# Side-chain requirements of a nanobody against a YokE-like PH domain

The target, a YokE-like PH domain-containing protein from Bacillaceae, has the sequence: MEPLAKQRCIQIKQEIGLIEKKTVETSFDLLIDKDSIIAKDERFPIKSILDISYRLKEEKAIGYLYLHTTKGVRTFHIRSEPHLFIDVFKKLRRETTEFE

The starting binder, a 119-residue nanobody (VHH), has the sequence: QVQLVESGGGLVQAGGSLRLSCAASGITFSDYASGWYRQAPGKERELVAGIAYGTTSAYYADSVKGRFTISRDNAKNTVYLQMNSLKPEDTAVYYCAAEDVVSFGRRYWGQGTQVTVSS

Backbone model:
Amino acid sequence: MEPLAKQRCIQIKQEIGLIEKKTVETSFDLLIDKDSIIAKDERFPIKSILDISYRLKEEKAIGYLYLHTTKGVRTFHIRSEPHLFIDVFKKLRRETTEFE
Amino acid sequence: QVQLVESGGGLVQAGGSLRLSCAASGITFSDYASGWYRQAPGKERELVAGIAYGTTSAYYADSVKGRFTISRDNAKNTVYLQMNSLKPEDTAVYYCAAEDVVSFGRRYWGQGTQVTVSS
Repeated sequence: MEPLAKQRCIQIKQEIGLIEKKTVETSFDLLIDKDSIIAKDERFPIKSILDISYRLKEEKAIGYLYLHTTKGVRTFHIRSEPHLFIDVFKKLRRETTEFE
Repeated sequence: QVQLVESGGGLVQAGGSLRLSCAASGITFSDYASGWYRQAPGKERELVAGIAYGTTSAYYADSVKGRFTISRDNAKNTVYLQMNSLKPEDTAVYYCAAEDVVSFGRRYWGQGTQVTVSS
């Protein structure tokens, strides 16, 4: 199923070796469809997401995206501002709440 | 230096069609999420259509679904908005936007193109 929007997220791990620690970065996409936001194999129904916010730390060239869910906040790392992703989420939330 | 340049706006009668173009320099659209927004006088800028990077999937606002089509031509580094069955309510300044998804960056905007639909 093709998503309505995507947001690139990163995972940063520090691997400790014999000589030095190394930073390892991998990526995945948060996907949004009419019903859910999907993070790898984890699914968050849109109705369970109260809000999406983010914060950038320019000095480190990294940001944090927060899904404010009914079960708590889920945090993801980002390197790009998630404007389109958030705008699509807000539209989907509004469209579902305006249904009569 | 990143530039987005919209074109294709104008005055059109209700029921007519227009095709907006957003040509980019300084970025490659295939690496960007892109969208068209519009702003009517006295209203906030709103998302009309968006296209995800790496796919042809698109989001459309309910008010334009079935009438508007967003597309991306990677060879021409251009994003389009085909607008059919235009209504006076579609009158607005239309803005192209692009977001970097592969490196740290920000959302870029074009300067906008006016679309006026007369009854």

The site spans a target strand running from Leu4 to Arg8, a helical face from His83 to Glu95, and the region around Arg79 and Glu81. The nanobody's CDR2 lies along the strand, where its Tyr53 hydrogen bonds to the target's Lys6, Arg8 and Asp29. The helix is met by the binder's Tyr59, Glu99 and Arg107 and by framework residues Tyr37, Glu46, Leu47 and Asp62, while Phe104 of CDR3 rests against the target's Ala61 and Arg79.

All structures and outcomes here come from a structure prediction model rather than from measurement, and real binding may differ. Residues are numbered sequentially along each chain, without an antibody numbering scheme. Every swap is made in the binder, and each variant is built on and compared with the best design so far, called the reference.

## CDR1 and CDR3

The affinity of the variant with Ser30→Asp and Val102→Asp probably rises above that of the starting design. Position 30 has no steady contact with the target as either residue. Val102 has none either, but Asp102 forms a salt bridge with the target's Arg8, and the neighbouring Val101 now packs against the same arginine. The binder's Ser57 loses its hydrogen bond to the target's Pro3 backbone. The new charge pair is a plausible source of the gain, although the swaps are not tested separately. Both are carried forward in the new reference.

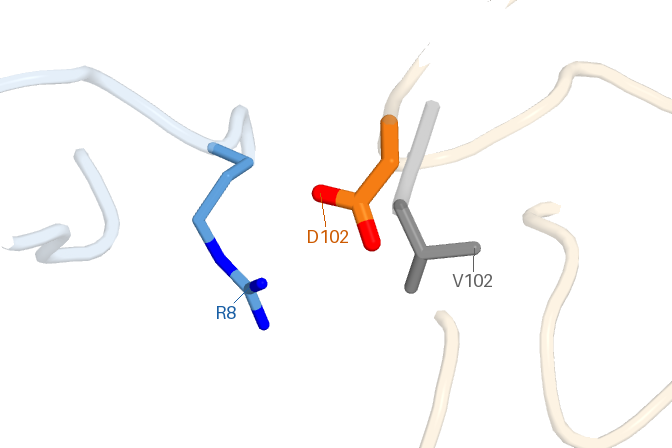
Val102→Asp beside the target's Arg8, with the old side chain in gray, the new one in orange and the target in blue. These views use one predicted model apiece and draw its polar contacts as dashes; some don't hold up in repeat predictions, and the text doesn't count them.

With Ala33→Asn and Arg107→Leu in place, the target is predicted to be engaged far worse than by the reference, and the model finds no reliable complex. Ala33 only grazes the target's Leu84, whereas Arg107 lies against the target's His83 and forms a salt bridge with its Asp87. Leucine cannot supply that charge, which makes it the likelier cause. Neither swap is kept.

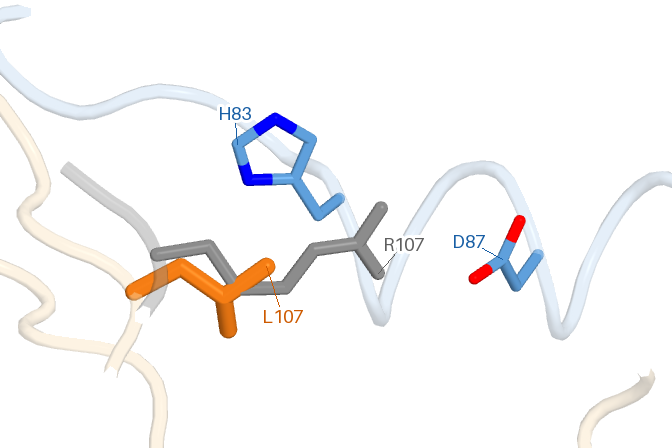
Arg107→Leu with the target's His83 and Asp87.

By the model's reckoning, the variant with Phe29→Leu and Ala33→Asn is a weaker binder than the reference. Asn33 hydrogen bonds to the backbone of the target's Lys6 and packs against its Leu84, while position 29 stays out of steady contact. In CDR2, Thr55 gains contact with Lys6, Ser57 recovers its bond to Pro3, and Tyr53 shifts its bond from the backbone of Arg8 to the side chain. The binder's Glu99 stops packing on Leu84. These contacts do not explain the decline. A phenylalanine at position 29 often supports CDR1 from within, so its replacement may unsettle the loop. The reference stands.

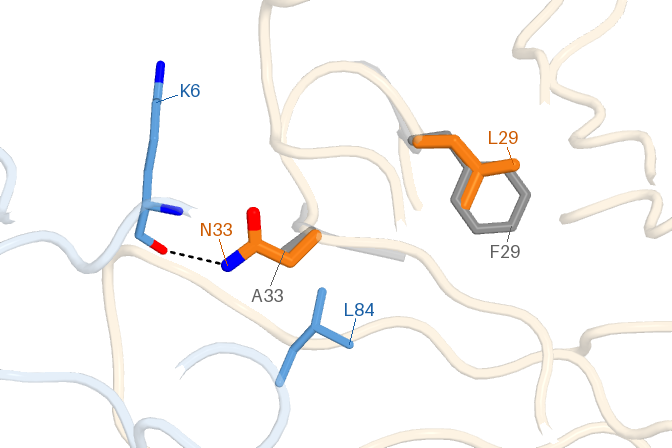
Ala33→Asn and Phe29→Leu, drawn with the target's Lys6 and Leu84.

## CDR2 and the neighbouring loops

Carrying Thr56→Ser and Ser103→Asp, the binder is expected to be greatly impaired relative to the reference, and it cannot be placed with confidence. The original residues merely brush the target, Thr56 at Glu2 and Ser103 at Arg79, so lost contacts explain little. The first swap removes only a methyl group, but the second puts a charge directly after Asp102. It may disturb CDR3 or be costly to bury against the target. The variant is set aside.

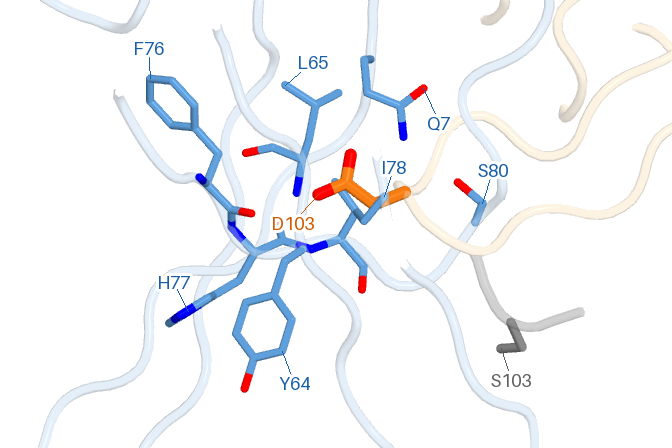
Ser103→Asp, superimposed on the earlier design's pose, with the target's Gln7, Tyr64, Leu65, Phe76, His77, Ile78 and Ser80.

After Ser34→Asp and Ser57→Tyr, the binder is predicted to show a large loss in affinity, with no dependable docking arrangement. Ser34 lies just within reach of the target's Leu84, and Ser57 packs on its Glu2 and Pro3. A carboxylate is a poor neighbour for leucine, and a tyrosine ring may crowd the start of the target chain. Either could be responsible, and neither is retained.

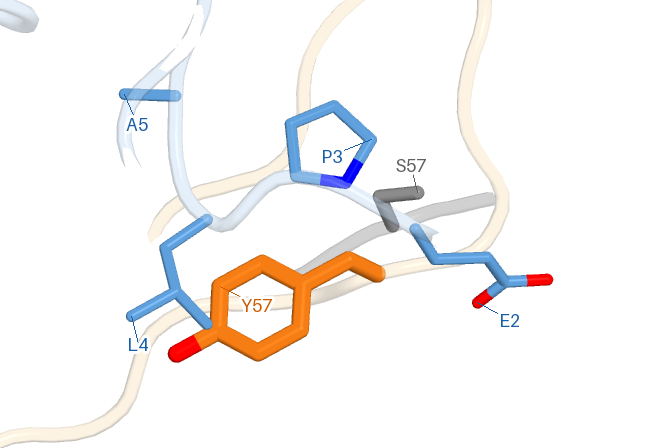
Ser57→Tyr, overlaid on the earlier pose, with the target's Glu2, Pro3, Leu4 and Ala5.

The combination of Thr55→Gly and Arg107→Leu is computed to be highly unfavorable for binding, and the model settles on no trustworthy pose. Thr55 has only marginal contact with the target's Lys6, though glycine could loosen CDR2. Leu107 again removes the partner of the target's Asp87. Two large losses sharing this swap strengthen the case for the arginine without isolating it. The reference is unchanged.

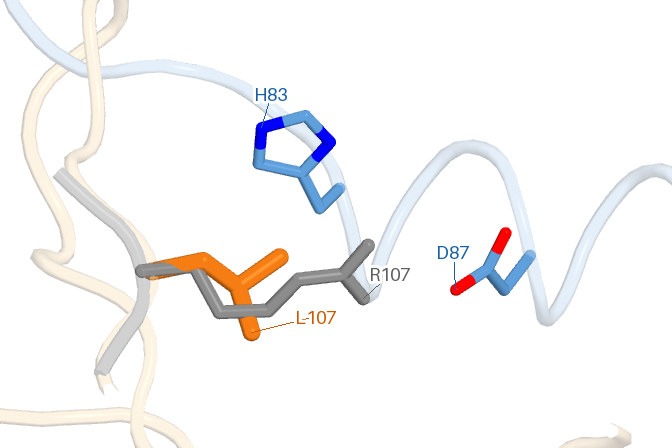
Arg107→Leu, placed on the earlier pose, beside the target's His83 and Asp87.

The affinity of the variant with Ala33→Val and Tyr59→Glu probably sinks far below that of the reference, and its placement is uncertain. Ala33 contributes little contact, but Tyr59 packs against the target's Leu4, Val88, Lys91 and Leu92 and hydrogen bonds to its Glu95. Glutamate would remove the ring from a largely nonpolar patch and bring a negative charge toward Glu95. This seems the larger problem, although branched Val33 may also fit poorly. Both swaps are dropped.

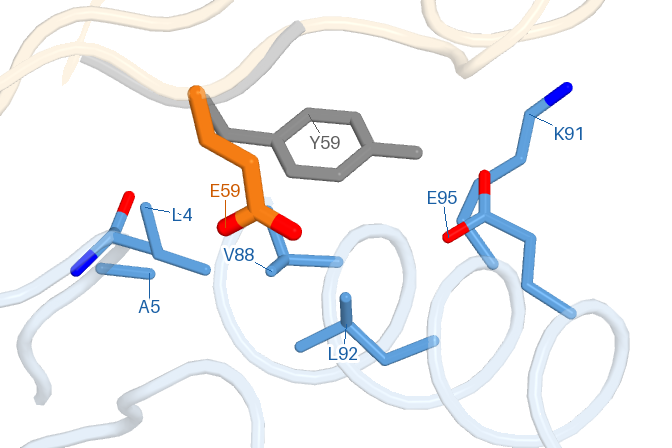
Tyr59→Glu, superimposed on the earlier pose, among the target's Leu4, Ala5, Val88, Lys91, Leu92 and Glu95.

## Along the Lys6 strand, the helix and Glu81

With Tyr32→Ala and Ala33→Asn in place, the target is predicted to be engaged better than by the reference. Position 32 makes no steady contact before or after. Asn33 again bonds to the target's Lys6 backbone and packs on Leu84, its short amide suiting a spot where exposed backbone adjoins a nonpolar residue. Elsewhere, the binder's Thr55 packs on Lys6, Ser57 bonds to Pro3, and the Arg107 backbone bonds to the target's Glu81. The binder's Leu47 loses contact with Leu84, and its Val101 with Arg8 and Ser80.

Asn33 makes the same contacts in the variant with Leu29, which fares worse, so the partner swap evidently matters. Removing the Tyr32 ring may let the loops settle differently, but neither swap can take the credit alone. This variant becomes the reference, with Asp30 and Asp102 retained.

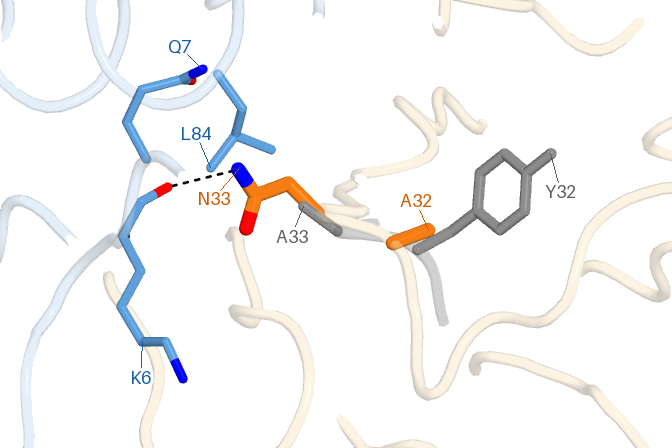
Ala33→Asn and Tyr32→Ala, drawn with the target's Lys6, Gln7 and Leu84.

By the model's reckoning, the variant with Ser57→Asp and Tyr59→Leu is a much weaker binder than the reference, and no convincing complex emerges. Ser57 lies against the target's Glu2 and bonds to the Pro3 backbone, so aspartate there risks repulsion. Leu59 remains hydrophobic but lacks both the broad ring and the hydroxyl that reaches the target's Glu95. Nonpolar character alone may be insufficient at position 59, though Asp57 confounds the comparison. The swaps are discarded.

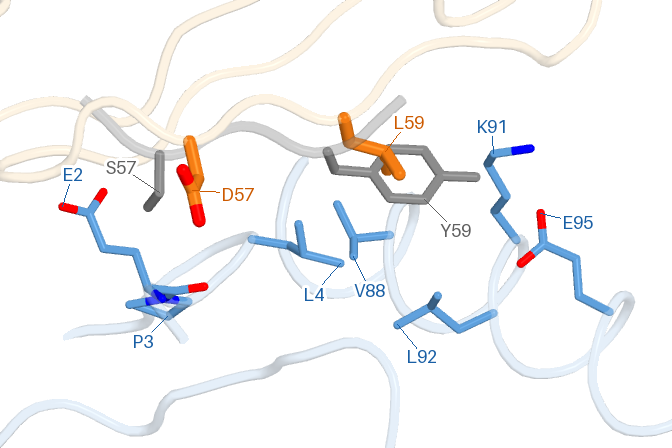
Tyr59→Leu and Ser57→Asp with the target's Glu2, Pro3, Leu4, Val88, Lys91, Leu92 and Glu95.

Carrying Ser103→Pro and Gly105→Asp, the binder is expected to be severely impaired. Pro103, like the serine, only skims the target's Arg79. Gly105 makes a backbone-to-backbone hydrogen bond with the target's Glu81, whereas Asp105 loses it and has only faint contact with Arg79, Ser80 and Glu81. Glycine probably permits a close approach that an acidic side chain resists, and proline may further restrict the loop. The reference stays.

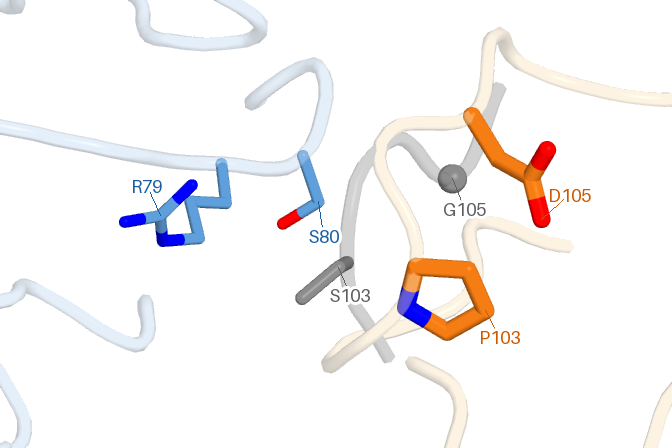
Gly105→Asp and Ser103→Pro beside the target's Arg79 and Ser80.

After Ser34→Val and Tyr53→Leu, the predicted affinity falls far below that of the reference, and the model cannot position the binder reliably. Ser34 has little contact beyond grazing the target's Leu84. Tyr53 packs on the target's Lys6, Gln7, Arg8 and Asp29 and hydrogen bonds to all but Gln7. Leucine could keep the bond made through the binder's backbone, but offers no hydroxyl or flat ring to this polar surface. That is the more evident explanation, although both replacements of Ser34 accompany large losses. Neither swap is adopted.

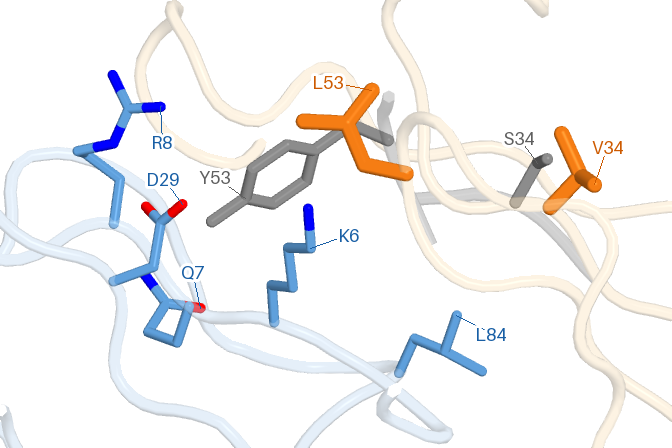
Tyr53→Leu and Ser34→Val with the target's Lys6, Gln7, Arg8, Asp29 and Leu84.

## The flanks near Pro3 and Arg79

Together, Ser57→Thr and Phe104→Tyr are computed to be about neutral for binding. Thr57 keeps the contact with the target's Glu2 but loses the bond to Pro3. Tyr104 still packs on the target's Lys60, Ala61 and Arg79. It gives up contact with the target's Glu59 and a backbone pairing with Arg79, while gaining a bond to the Lys60 backbone and a different bond to Arg79. The gains and losses appear to balance, and the reference is retained.

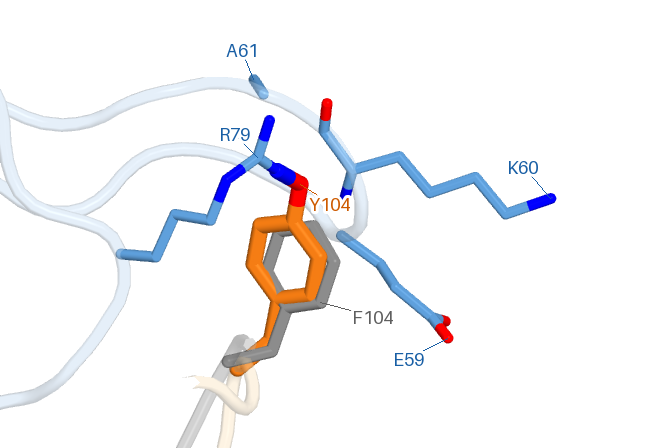
Phe104→Tyr with the target's Glu59, Lys60, Ala61 and Arg79.

The affinity of the variant with Thr55→Leu and Arg106→Tyr probably stays level with that of the reference. Leu55 extends its packing from the target's Lys6 to Pro3. Arg106 touches only the target's Glu81, whereas Tyr106 also reaches Leu56 and Glu58 and hydrogen bonds to the latter. The binder's Leu47, Phe104 and Gly105 gain contacts too, while Tyr53 loses its bond to the Arg8 backbone. The larger footprint brings no predicted advantage, perhaps because it is peripheral or is offset by that lost bond. The swaps are not carried forward.

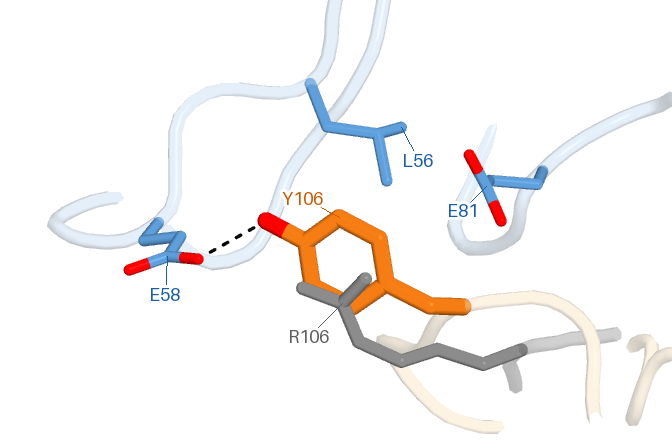
Arg106→Tyr with the target's Leu56, Glu58 and Glu81.

With Asn33→Lys and Val101→Ser in place, the target is predicted to be engaged far worse, with no well-defined complex. Val101 is only marginally in contact with the target's Arg8 and Ser80. Asn33 occupies the space between the target's Lys6 backbone and Leu84, where lysine is probably too long and would bring a positive charge near an already basic strand. Ser101 could also alter CDR3. The reference holds.

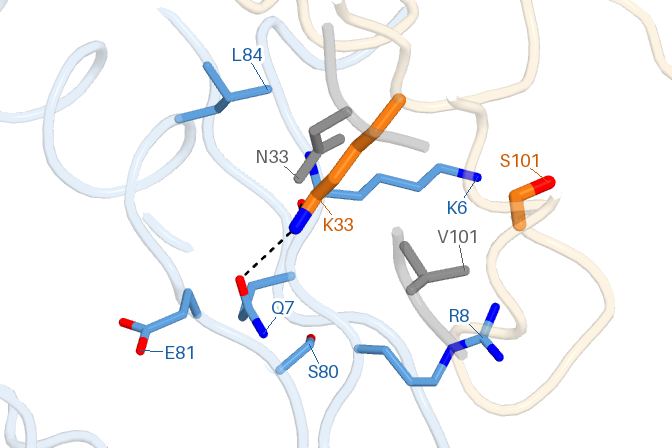
Asn33→Lys and Val101→Ser with the target's Lys6, Gln7, Arg8, Ser80, Glu81 and Leu84.

By the model's reckoning, the variant with Thr55→Tyr and Thr56→Gly binds about as well as the reference. Tyr55 only brushes the target's Lys6, on which the threonine packs, and Gly56 comes into slight contact with Glu2 and Pro3. The binder's Leu47 and Val101 regain contact with Leu84 and Arg8, respectively, while its Ala52 loses the target's Ala5. Tolerance of such different sizes suggests that this turn of CDR2 is exposed. The reference remains in place.

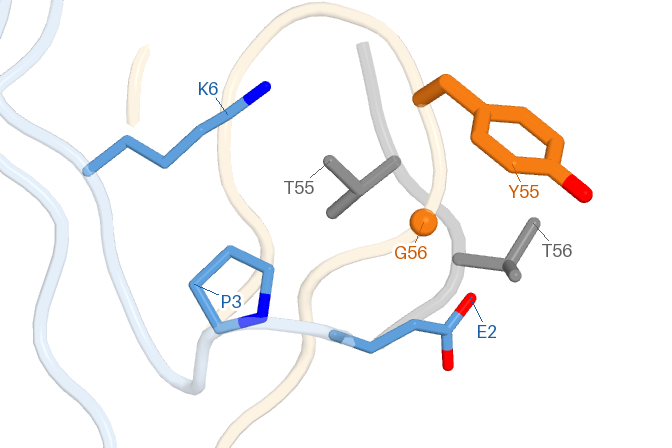
Thr55→Tyr and Thr56→Gly beside the target's Glu2, Pro3 and Lys6.

Carrying Ser57→Ile and Ser103→Thr, the binder is expected to be essentially unchanged in binding. Ile57 trades the serine's Glu2 contact and Pro3 hydrogen bond for nonpolar packing on the target's Pro3, Leu4 and Ala5. Thr103 stays at the margin of the target's Arg79. The binder's Leu47 regains Leu84, but its Ala52, Thr55 and Glu99 each lose a packing contact. The exchange seems even, and the variant is not taken up.

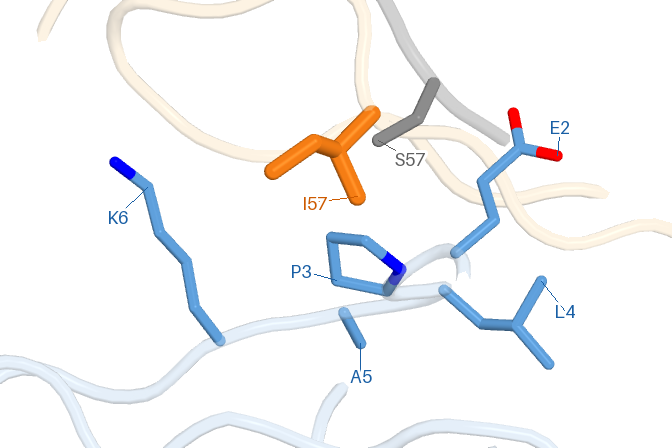
Ser57→Ile with the target's Glu2, Pro3, Leu4, Ala5 and Lys6.

## The interface as a whole

The best design carries Ser30→Asp, Tyr32→Ala, Ala33→Asn and Val102→Asp, and has the sequence: QVQLVESGGGLVQAGGSLRLSCAASGITFDDANSGWYRQAPGKERELVAGIAYGTTSAYYADSVKGRFTISRDNAKNTVYLQMNSLKPEDTAVYYCAAEDVDSFGRRYWGQGTQVTVSS

It is predicted to bind far better than the starting design, with a confidently modelled interface. Of the four new residues, only Asn33 is among its steady contacts. The Asp102 salt bridge seen earlier does not appear there, so its lasting contribution is uncertain.

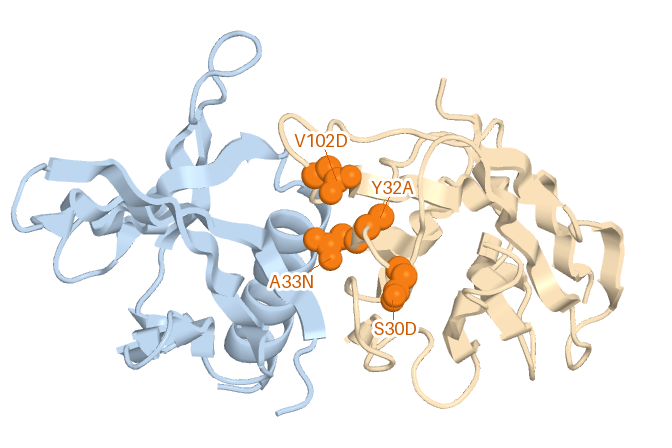
The final complex, with the target in pale blue, the binder in pale orange and the side chains that differ from the start as orange spheres.

The predictions favor a binder that holds both the strand and the helix, although paired swaps make each assignment an inference. On the strand, they favor Tyr53, whose ring and hydroxyl suit the target's Lys6, Arg8 and Asp29, and the compact amide of Asn33, accompanied by Ala32 and Phe29. On the helix, they favor Tyr59 against the nonpolar patch and Glu95, and a positive Arg107 opposite Asp87. The binder's Tyr37, Glu46, Leu47 and Glu99 also contact this face throughout, but are never varied. In CDR3, the preference is for an aromatic ring at 104 and glycine at 105, with aspartate at 102 a plausible help near the target's Arg8.

Binder positions 55, 56 and 106 accept some variation without predicted gain, as do threonine or isoleucine at 57 and threonine at 103. The predictions argue against replacing Tyr53, Tyr59, Arg107 or Ser34, and against lysine or valine at 33, tyrosine at 57 and proline at 103. They also disfavor acidic side chains at 57, 59 and 105, which face the target's own glutamates, and at 34 and 103, where small neutral residues appear to fit best.